Student: A loop phenylalanine stands out at this site, near a strand dotted with aspartates. The target is a DUF1851 domain-containing protein from Ruminococcus, and our design is a 63-residue minibinder.

Target: MLKDYVKFRDIDVSRIEQYKGRLPEELFDFWREFGLGTFYNGYLKAIDPNEYIELVQQSYFDGEVTIPIFATAFGDIITWEDNKYIGILKYRYQDSDIISTGFEDFFEEVEEGILDDDYFTIKKYNAAVKKYGELEYDECFGYVPLLALGGKESVKNLKKVKMREHIALIAELTDGI

Starting binder: MRPDNRKSFSVRRGYLRVRAYRDDEGRLVAVVEDLKGGDEEYFRVDDASTVVSAAKAIFDAYV

Structure prediction before any mutation:
């Protein structure tokens, strides 16, 4: 049970048929119960893969086997890769890693907080929320100016931005991930 | 096609992490880390061509 889940809308039920065999069955159960929304104190977001999959395919070196499934409050895209890995695409840093293997293991790791420092930068998120308020579903905290263009990685340089547009801008201005 | 010349790549599950990188001589090295106990084990990876493939291969073999 995701106790702090805030639902934004139902996901289009056609997504289950579209991604059958390419995404874990547990994600389909998640979609049926929760749809699209935010969890983990607003830090994590369940997204529609169709809104991000072209971006991932065009910007990530292994994009052909990678399906976006969640996002972070900083516009990182969490993925299902090679039908077995949970990855994180950090457009803000032009970097990526595998952060879990298996859908259920990922949720356990989130609940234990073991990803908070190394990948999620939760302390910066908490500071950003305190300073700027909570994010709407379609927003993330983005660095302005971009880190890739020489911006400093400081909470004072974060702004609420439209997440998909911000990620697309970063991908366009860089060589992707 | 983007070249995969990144400095390092890691595959993690829980407290087990495999991180691959190139040493000063350009050779692929993987370190298997127990993040809870702090133990580390180093491997030369001679049959991979990128840090990404090295990290995935060592992780998949270790589990």
């Amino acid at each position: 049970m995701l106790k702090d889940y805030v639902k934004f809308r139902d996901i289009d039920v056609s997504r289950i048929e579209q991604y059958k065999g390419r995404l874990p069955e547990e994600l389909f159960d998640f979609w049926r119960e929760f749809g699209l929304g935010t969890f983990y104190n607003g830090y994590l977001k369940a997204i529609d893969p169709n809104e991000y999959i072209e971006l991932v395919q065009q910007s990530y070196f292994d994009g052909e086997v990678t399906i976006p499934i969640f996002a972070t409050a900083f516009g990182d895209i969490i993925t299902w890769e090679d039908n077995k890995y949970i990855g994180i695409l950090k457009y803000r840093y032009q970097d990526s890693d595998i952060i879990s293997t298996g859908f259920e293991d990922f949720f356990e790791e989130v609940e234990e907080g073991i990803l908070d420092d190394d990948y999620f930068t939760i302390k910066k998120y908490n500071a950003a929320v305190k300073k700027y308020g909570e994010l709407e579903y379609d927003e993330c905290f983005g660095y302005v100016p971009l880190l890739a263009l020489g911006g400093k990685e400081s909470v004072k340089n974060l702004k609420k931005v439209k997440m998909r547009e911000h990620i697309a801008l970063i991908a366009e201005l860089t060589d992707g991930i | 096609m983007r070249p995969d010349n990144r400095k390092s790549f890691s595959v993690r599950r829980g407290y087990l992490r495999v991180r691959a990188y190139r040493d000063d001589e350009g050779r692929l090295v993987a370190v298997v880390e127990d993040l809870k106990g702090g133990d580390e084990e180093y491997f030369r990876v001679d049959d991979a061509s990128t840090v990404v493939s090295a990290a995935k291969a060592i992780f998949d073999a270790y589990v």

Tutor: Every structure and change in binding here is computed, with nothing measured at the bench. Each variant makes swaps in the best binder so far, the parent.

Student: Is R to N at position 6, with S to T at position 10, an upgrade? R6 forms a salt bridge with target D95 and hydrogen bonds with S96; S10 bonds to target D97 and I98.

Tutor: No, more of a predicted sidegrade, so the parent stays. N6 loses those bonds, while T10 keeps its backbone bonds but trades a side-chain bond to target D97 for packing. The lost bonds seem dispensable in this combination.

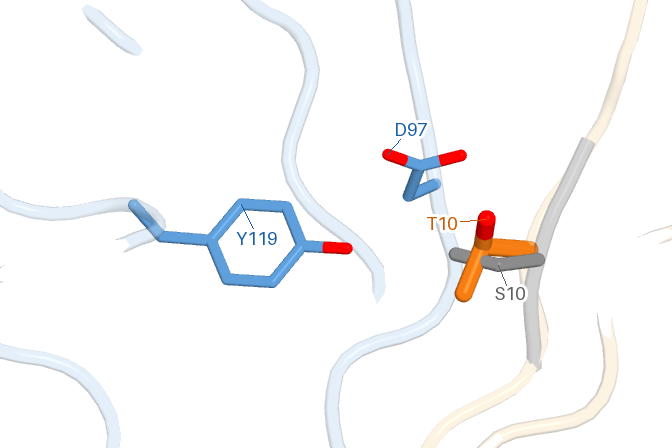
S to T at position 10 near target D97 and Y119, with the old side chain gray, the new orange and target residues blue. In every panel, a dashed line is a polar contact in that particular model; a bond that most other predictions lack is treated as absent in the text.

Student: Should R to L at position 2, F to I at position 9 and F to Y at position 59 count as a downgrade? R2 bonds to target I177's backbone, F9 lies against target S96, D97 and I98, and F59 meets target T101.

Tutor: Yes, a large predicted downgrade. The binder cannot be placed reliably, so there are no contacts to tell us which swap is responsible.

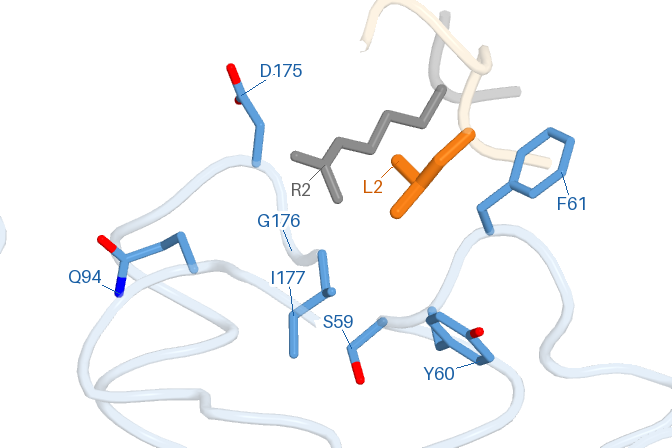
R to L at position 2, with target F61, Q94 and I177.

Student: With V to F at position 52 and K to T at position 56, is binding tightened or loosened? V52 touches target F61; K56 pairs with target D62, E81 and D82 and rests against Y85 and I98.

Tutor: Loosened, by the look of the prediction. F52 adds contact with target E81 and I98, but T56 retains only target Y85. Extra packing probably cannot replace a positive charge beside three acids.

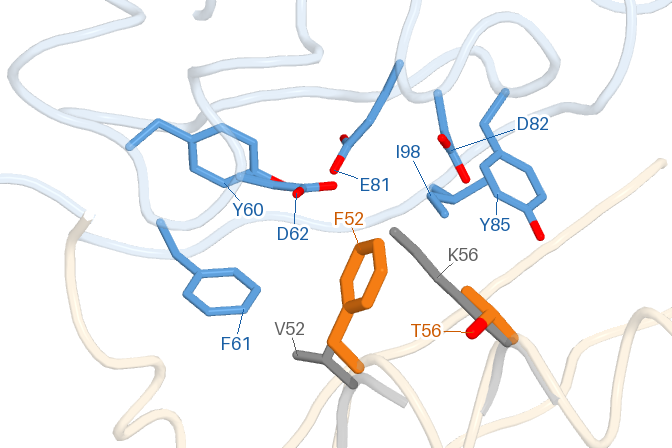
K to T at position 56 and V to F at position 52, with target F61, D62, E81 and D82.

Student: Is R to Q at position 2, V to F at position 11 and V to L at position 52 an upgrade? The old residues contact target I177, I98 and F61, respectively.

Tutor: No, a computed downgrade. F11 adds target Y85 and L52 keeps target F61, but Q2 loses its hydrogen bond. Binder S10 and R13 also each lose a bond, suggesting the strand sits less well.

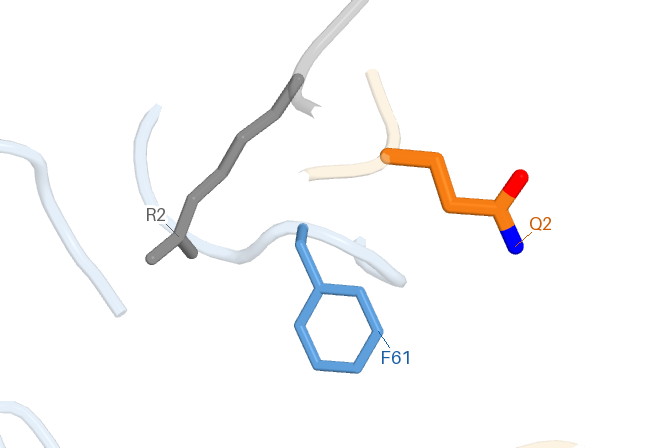
R to Q at position 2 near target F61, with the old binder overlaid on the new pose.

Student: Would R to Y at position 2, R to Y at position 12 and K to I at position 56 be a downgrade? R2 bonds to target I177, and K56 to the three acids. R12 pairs backbones with target I98 and S100 and salt-bridges D118.

Tutor: Yes, a steep one in the prediction, with no trustworthy placement. Removing three positive charges facing an acidic site is a plausible cause.

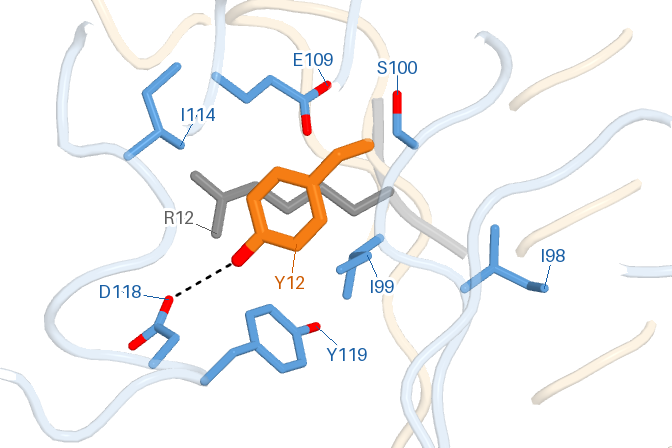
R to Y at position 12, with target I98, S100 and D118.

Student: Do D to E at position 4 and V to I at position 32 tighten or loosen binding? Neither old residue steadily touches the target.

Tutor: They are predicted to tighten it, and this becomes the parent. Neither new residue makes steady contact either, but binder M1 gains backbone bonds with target D175 and I177, and binder P3 settles against target F61. The effect may be indirect, through the positioning of the binder's opening loop.

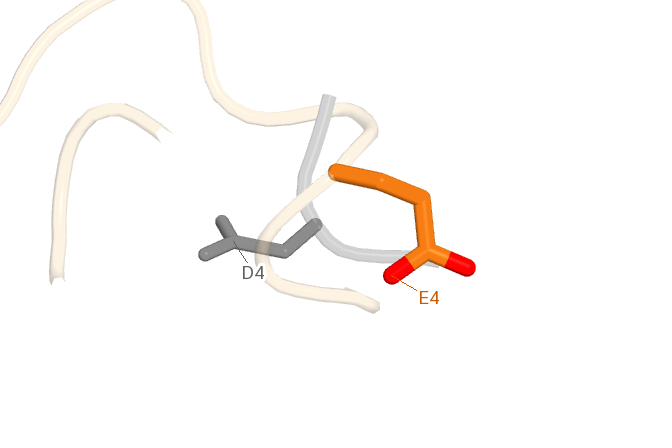
D to E at position 4, with no target residue close enough to draw.

Student: Is R to H at position 13, with Y to V at position 15, an upgrade? R13 hydrogen-bonds to target T101, and Y15 leans on target I114.

Tutor: No, a large predicted downgrade. H13 bonds to target T101 and D105, but V15 loses steady contact, and binder S10 drops its backbone bond to target D97. Valine may be too short to replace the ring, though its effect is not isolated.

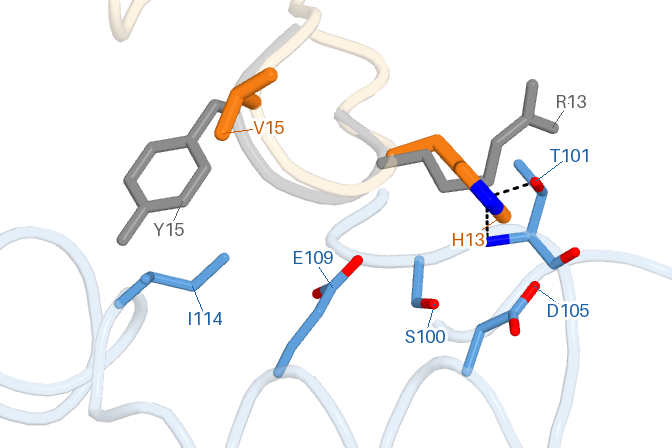
R to H at position 13 and Y to V at position 15, with target T101, D105 and I114.

Student: Should we consider F to Q at position 9, with L to F at position 35, a downgrade? F9 covers target S96 through I98; L35 has no lasting contact.

Tutor: Yes, a severe one as modelled. Q9 only grazes that stretch, and F35 stays off the interface. A flexible, polar amide probably substitutes poorly for a broad hydrophobic ring.

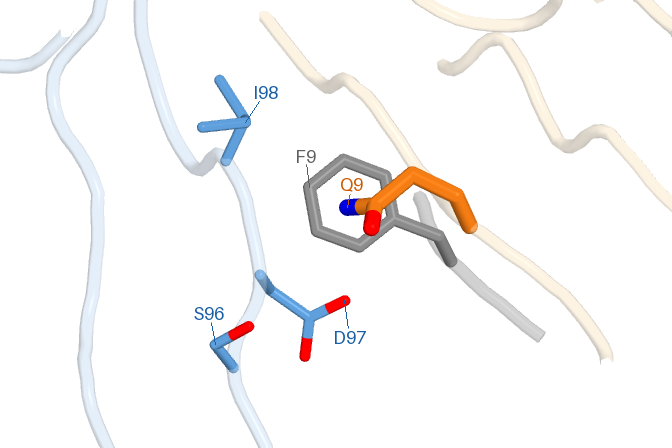
F to Q at position 9, with target S96, D97 and I98.

Student: With Y to E at position 15 and D to I at position 60, is binding tighter or looser? Y15 touches target I114; D60 salt-bridges target K84 and hydrogen-bonds to Y85.

Tutor: Looser, the prediction suggests. E15 merely brushes target I114, and I60 can make neither polar bond. Those losses apparently outweigh a new salt bridge from binder R17 to target D118.

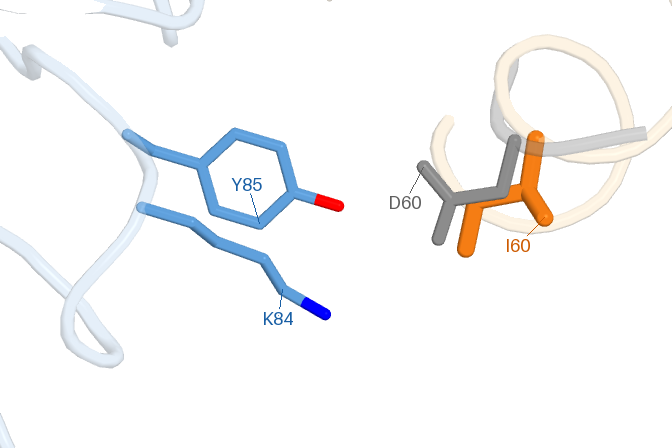
D to I at position 60, with target K84 and Y85.

Student: Is F to M at position 9, with R to H at position 17, an upgrade? F9 spans target S96 through I98, while R17 has no steady partner in the parent.

Tutor: No, a major computed downgrade. M9 still meets target D97 and I98, and H17 makes no steady contact, but binder S10 loses both bonds to target D97. Perhaps the rigid ring seats the strand better than flexible methionine.

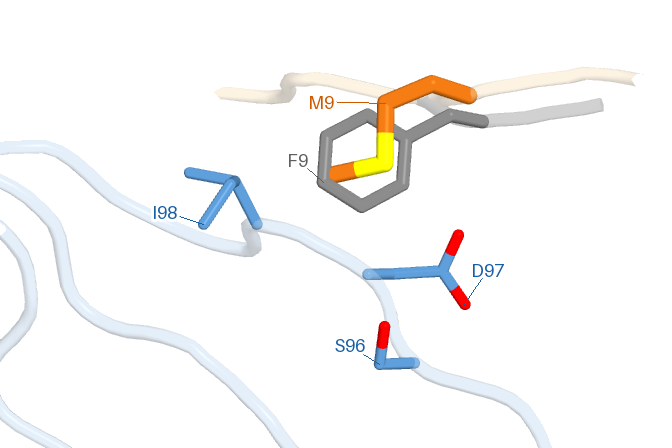
F to M at position 9, with target S96, D97 and I98.

Student: Is S to K at position 10, with V to S at position 52, a downgrade? S10 bonds to target D97, I98 and Y119; V52 touches target F61.

Tutor: No, a predicted upgrade, and both swaps enter the parent. K10 salt-bridges target D97 and keeps the backbone pairing with I98, while S52 still touches target F61. The new charge pair is a likely contributor, although the swaps come together.

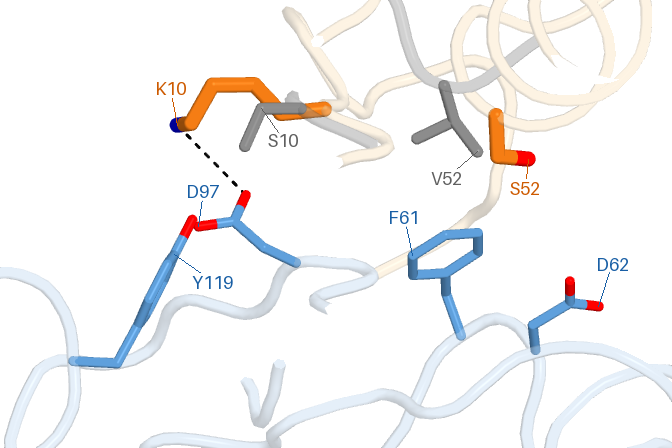
S to K at position 10 and V to S at position 52, with target F61, D97 and Y119.

Student: Do P to R at position 3 and D to E at position 60 tighten or loosen binding? P3 rests on target F61; D60 bonds to target K84 and Y85.

Tutor: Seemingly neither, as computed, so the parent stands. R3 only skims target F61, and E60 keeps target Y85 but loses the salt bridge. Gains elsewhere, including binder E4 against target F61, may compensate.

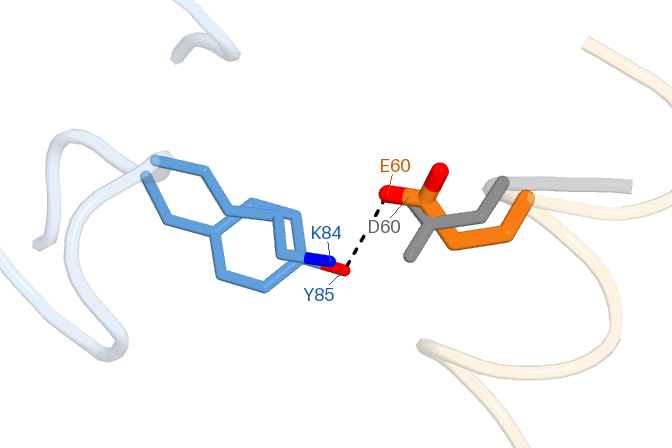
D to E at position 60, with target K84 and Y85.

Student: Is S to D at position 49, with A to E at position 57, an upgrade? Neither old residue has a steady target partner.

Tutor: No, a predicted sidegrade, and it is not kept. The new acids also lack steady contacts, which probably explains why little changes.

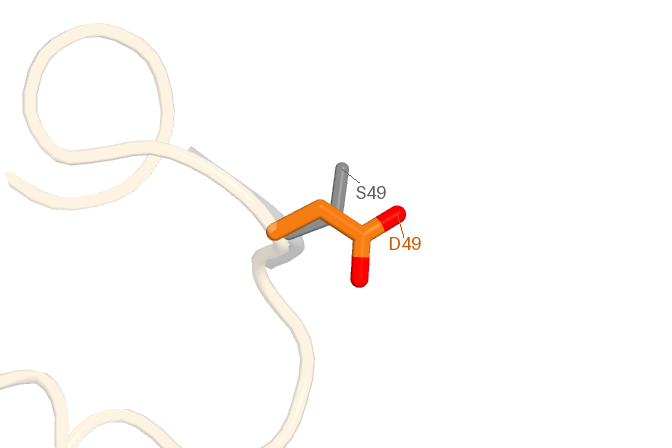
S to D at position 49, with no target residue near enough to show.

Student: Should F to Y at position 9, K to E at position 10 and F to W at position 59 count as a downgrade? F9 touches target F61 and I98, K10 salt-bridges target D97, and F59 meets target T101.

Tutor: Yes, a large predicted downgrade. Y9 exchanges target F61 for D97, and W59 keeps target T101. E10 bonds to target Y119 but puts negative charge beside D97. Repulsion is a likely cost, and the altered rings may add to it.

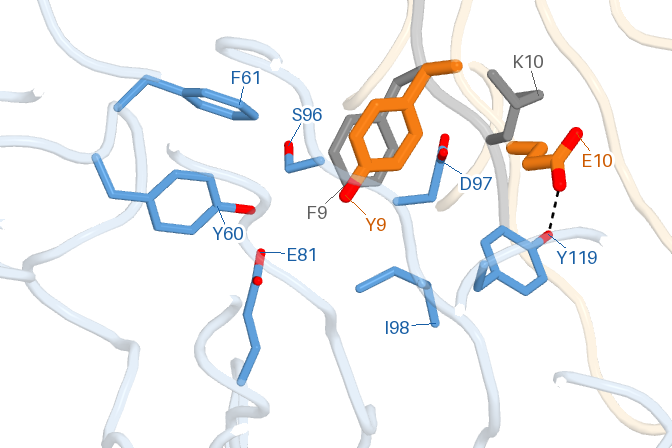
F to Y at position 9 and K to E at position 10, with target F61, D97, I98 and Y119.

Student: With R to K at position 12, K to R at position 56 and D to M at position 60, is binding tightened or loosened? R12 holds target I98, S100 and D118; K56 meets the three acids and target Y85; D60 holds target K84 and Y85.

Tutor: Greatly loosened, going by the prediction, and no dependable pose emerges. Both positive charges survive, so side-chain shape or the missing acid might matter, but contacts cannot settle it.

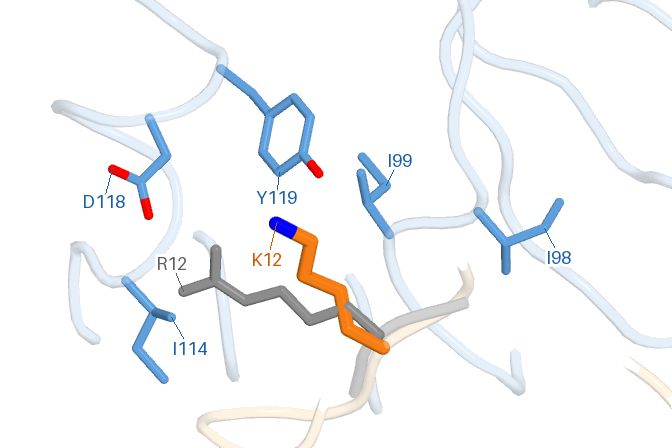
R to K at position 12 near target I98 and D118, with the variant overlaid on the earlier design's pose.

Student: Is P to E at position 3, R to K at position 13 and S to V at position 52 an upgrade? P3 and S52 touch target F61; R13 bonds to target T101.

Tutor: Yes, a computed upgrade, and all three carry forward. E3 and the restored V52 both meet target F61. K13 bonds to target T101 and adds a salt bridge with D105, which may account for some of the gain.

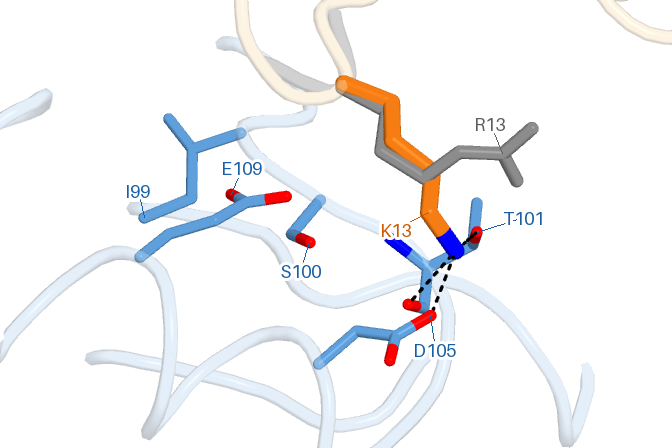
R to K at position 13, with target T101, D105 and E109.

Student: Would R to K at position 2, with E to W at position 3, be a downgrade? R2 now only grazes target F61, while E3 lies against it.

Tutor: Yes, a predicted downgrade. W3 keeps that contact, and K2 brushes target Q58 and D175. Binder M1 and K10 lose backbone bonds to target D175 and D97, respectively, so the loop and strand may fit less well.

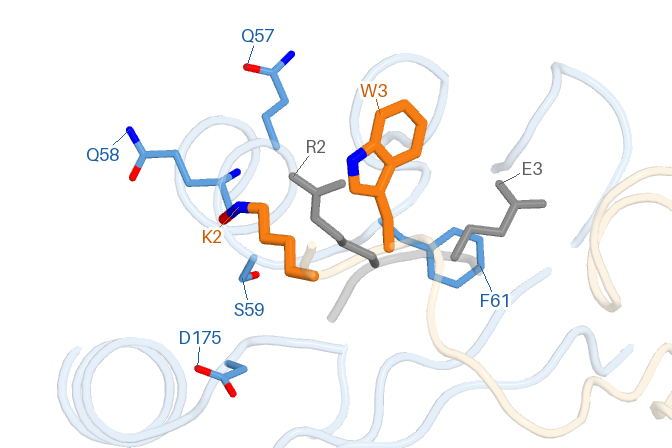
E to W at position 3 and R to K at position 2, with target Q58, F61 and D175.

Student: With V to Y at position 11 and D to E at position 60, is binding tightened or loosened? V11 touches target I98; D60 bonds to target K84 and Y85.

Tutor: Tightened, by the look of the prediction, and both are kept. Y11 spans target Y85 and I98, while E60 preserves both polar bonds. Broader packing may help, but F11 and E60 each appear in an earlier variant that brings no gain, so context or tyrosine's hydroxyl may matter too.

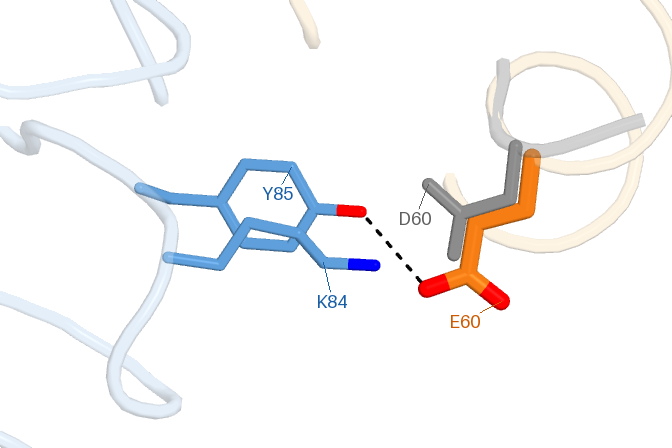
D to E at position 60, beside target K84 and Y85.

Student: Which design is best overall?

Tutor: That one, with a confidently modelled interface and far better predicted binding than the start. It carries E3, E4, K10, Y11, K13, I32 and E60.

Final binder: MREENRKSFKYRKGYLRVRAYRDDEGRLVAVIEDLKGGDEEYFRVDDASTVVSAAKAIFEAYV

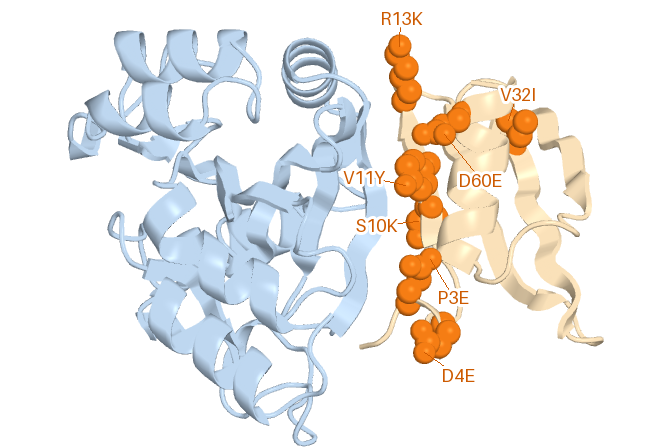
The whole final complex, with the target pale blue, the binder pale orange and side chains differing from the start as orange spheres.

Student: What does this target want from a binder?

Tutor: The predictions favor a binder strand pairing backbones with target I98 and offering positive side chains to nearby acids: K10 to target D97, and R12 to target D118. K13 rests on target T101, though its salt bridge does not persist.

They also favor rings on hydrophobic surfaces: F9 on target F61 and I98, Y11 on target Y85 and I98, and Y15 on target I114. On the binder's helix, they favor K56 facing target D82 and an acid at position 60 for target K84 and Y85.

They argue against replacing binder F9, R12, Y15 or K56, putting an acid at position 10, or making position 60 hydrophobic. Every variant combines swaps, so each single-position preference remains an inference.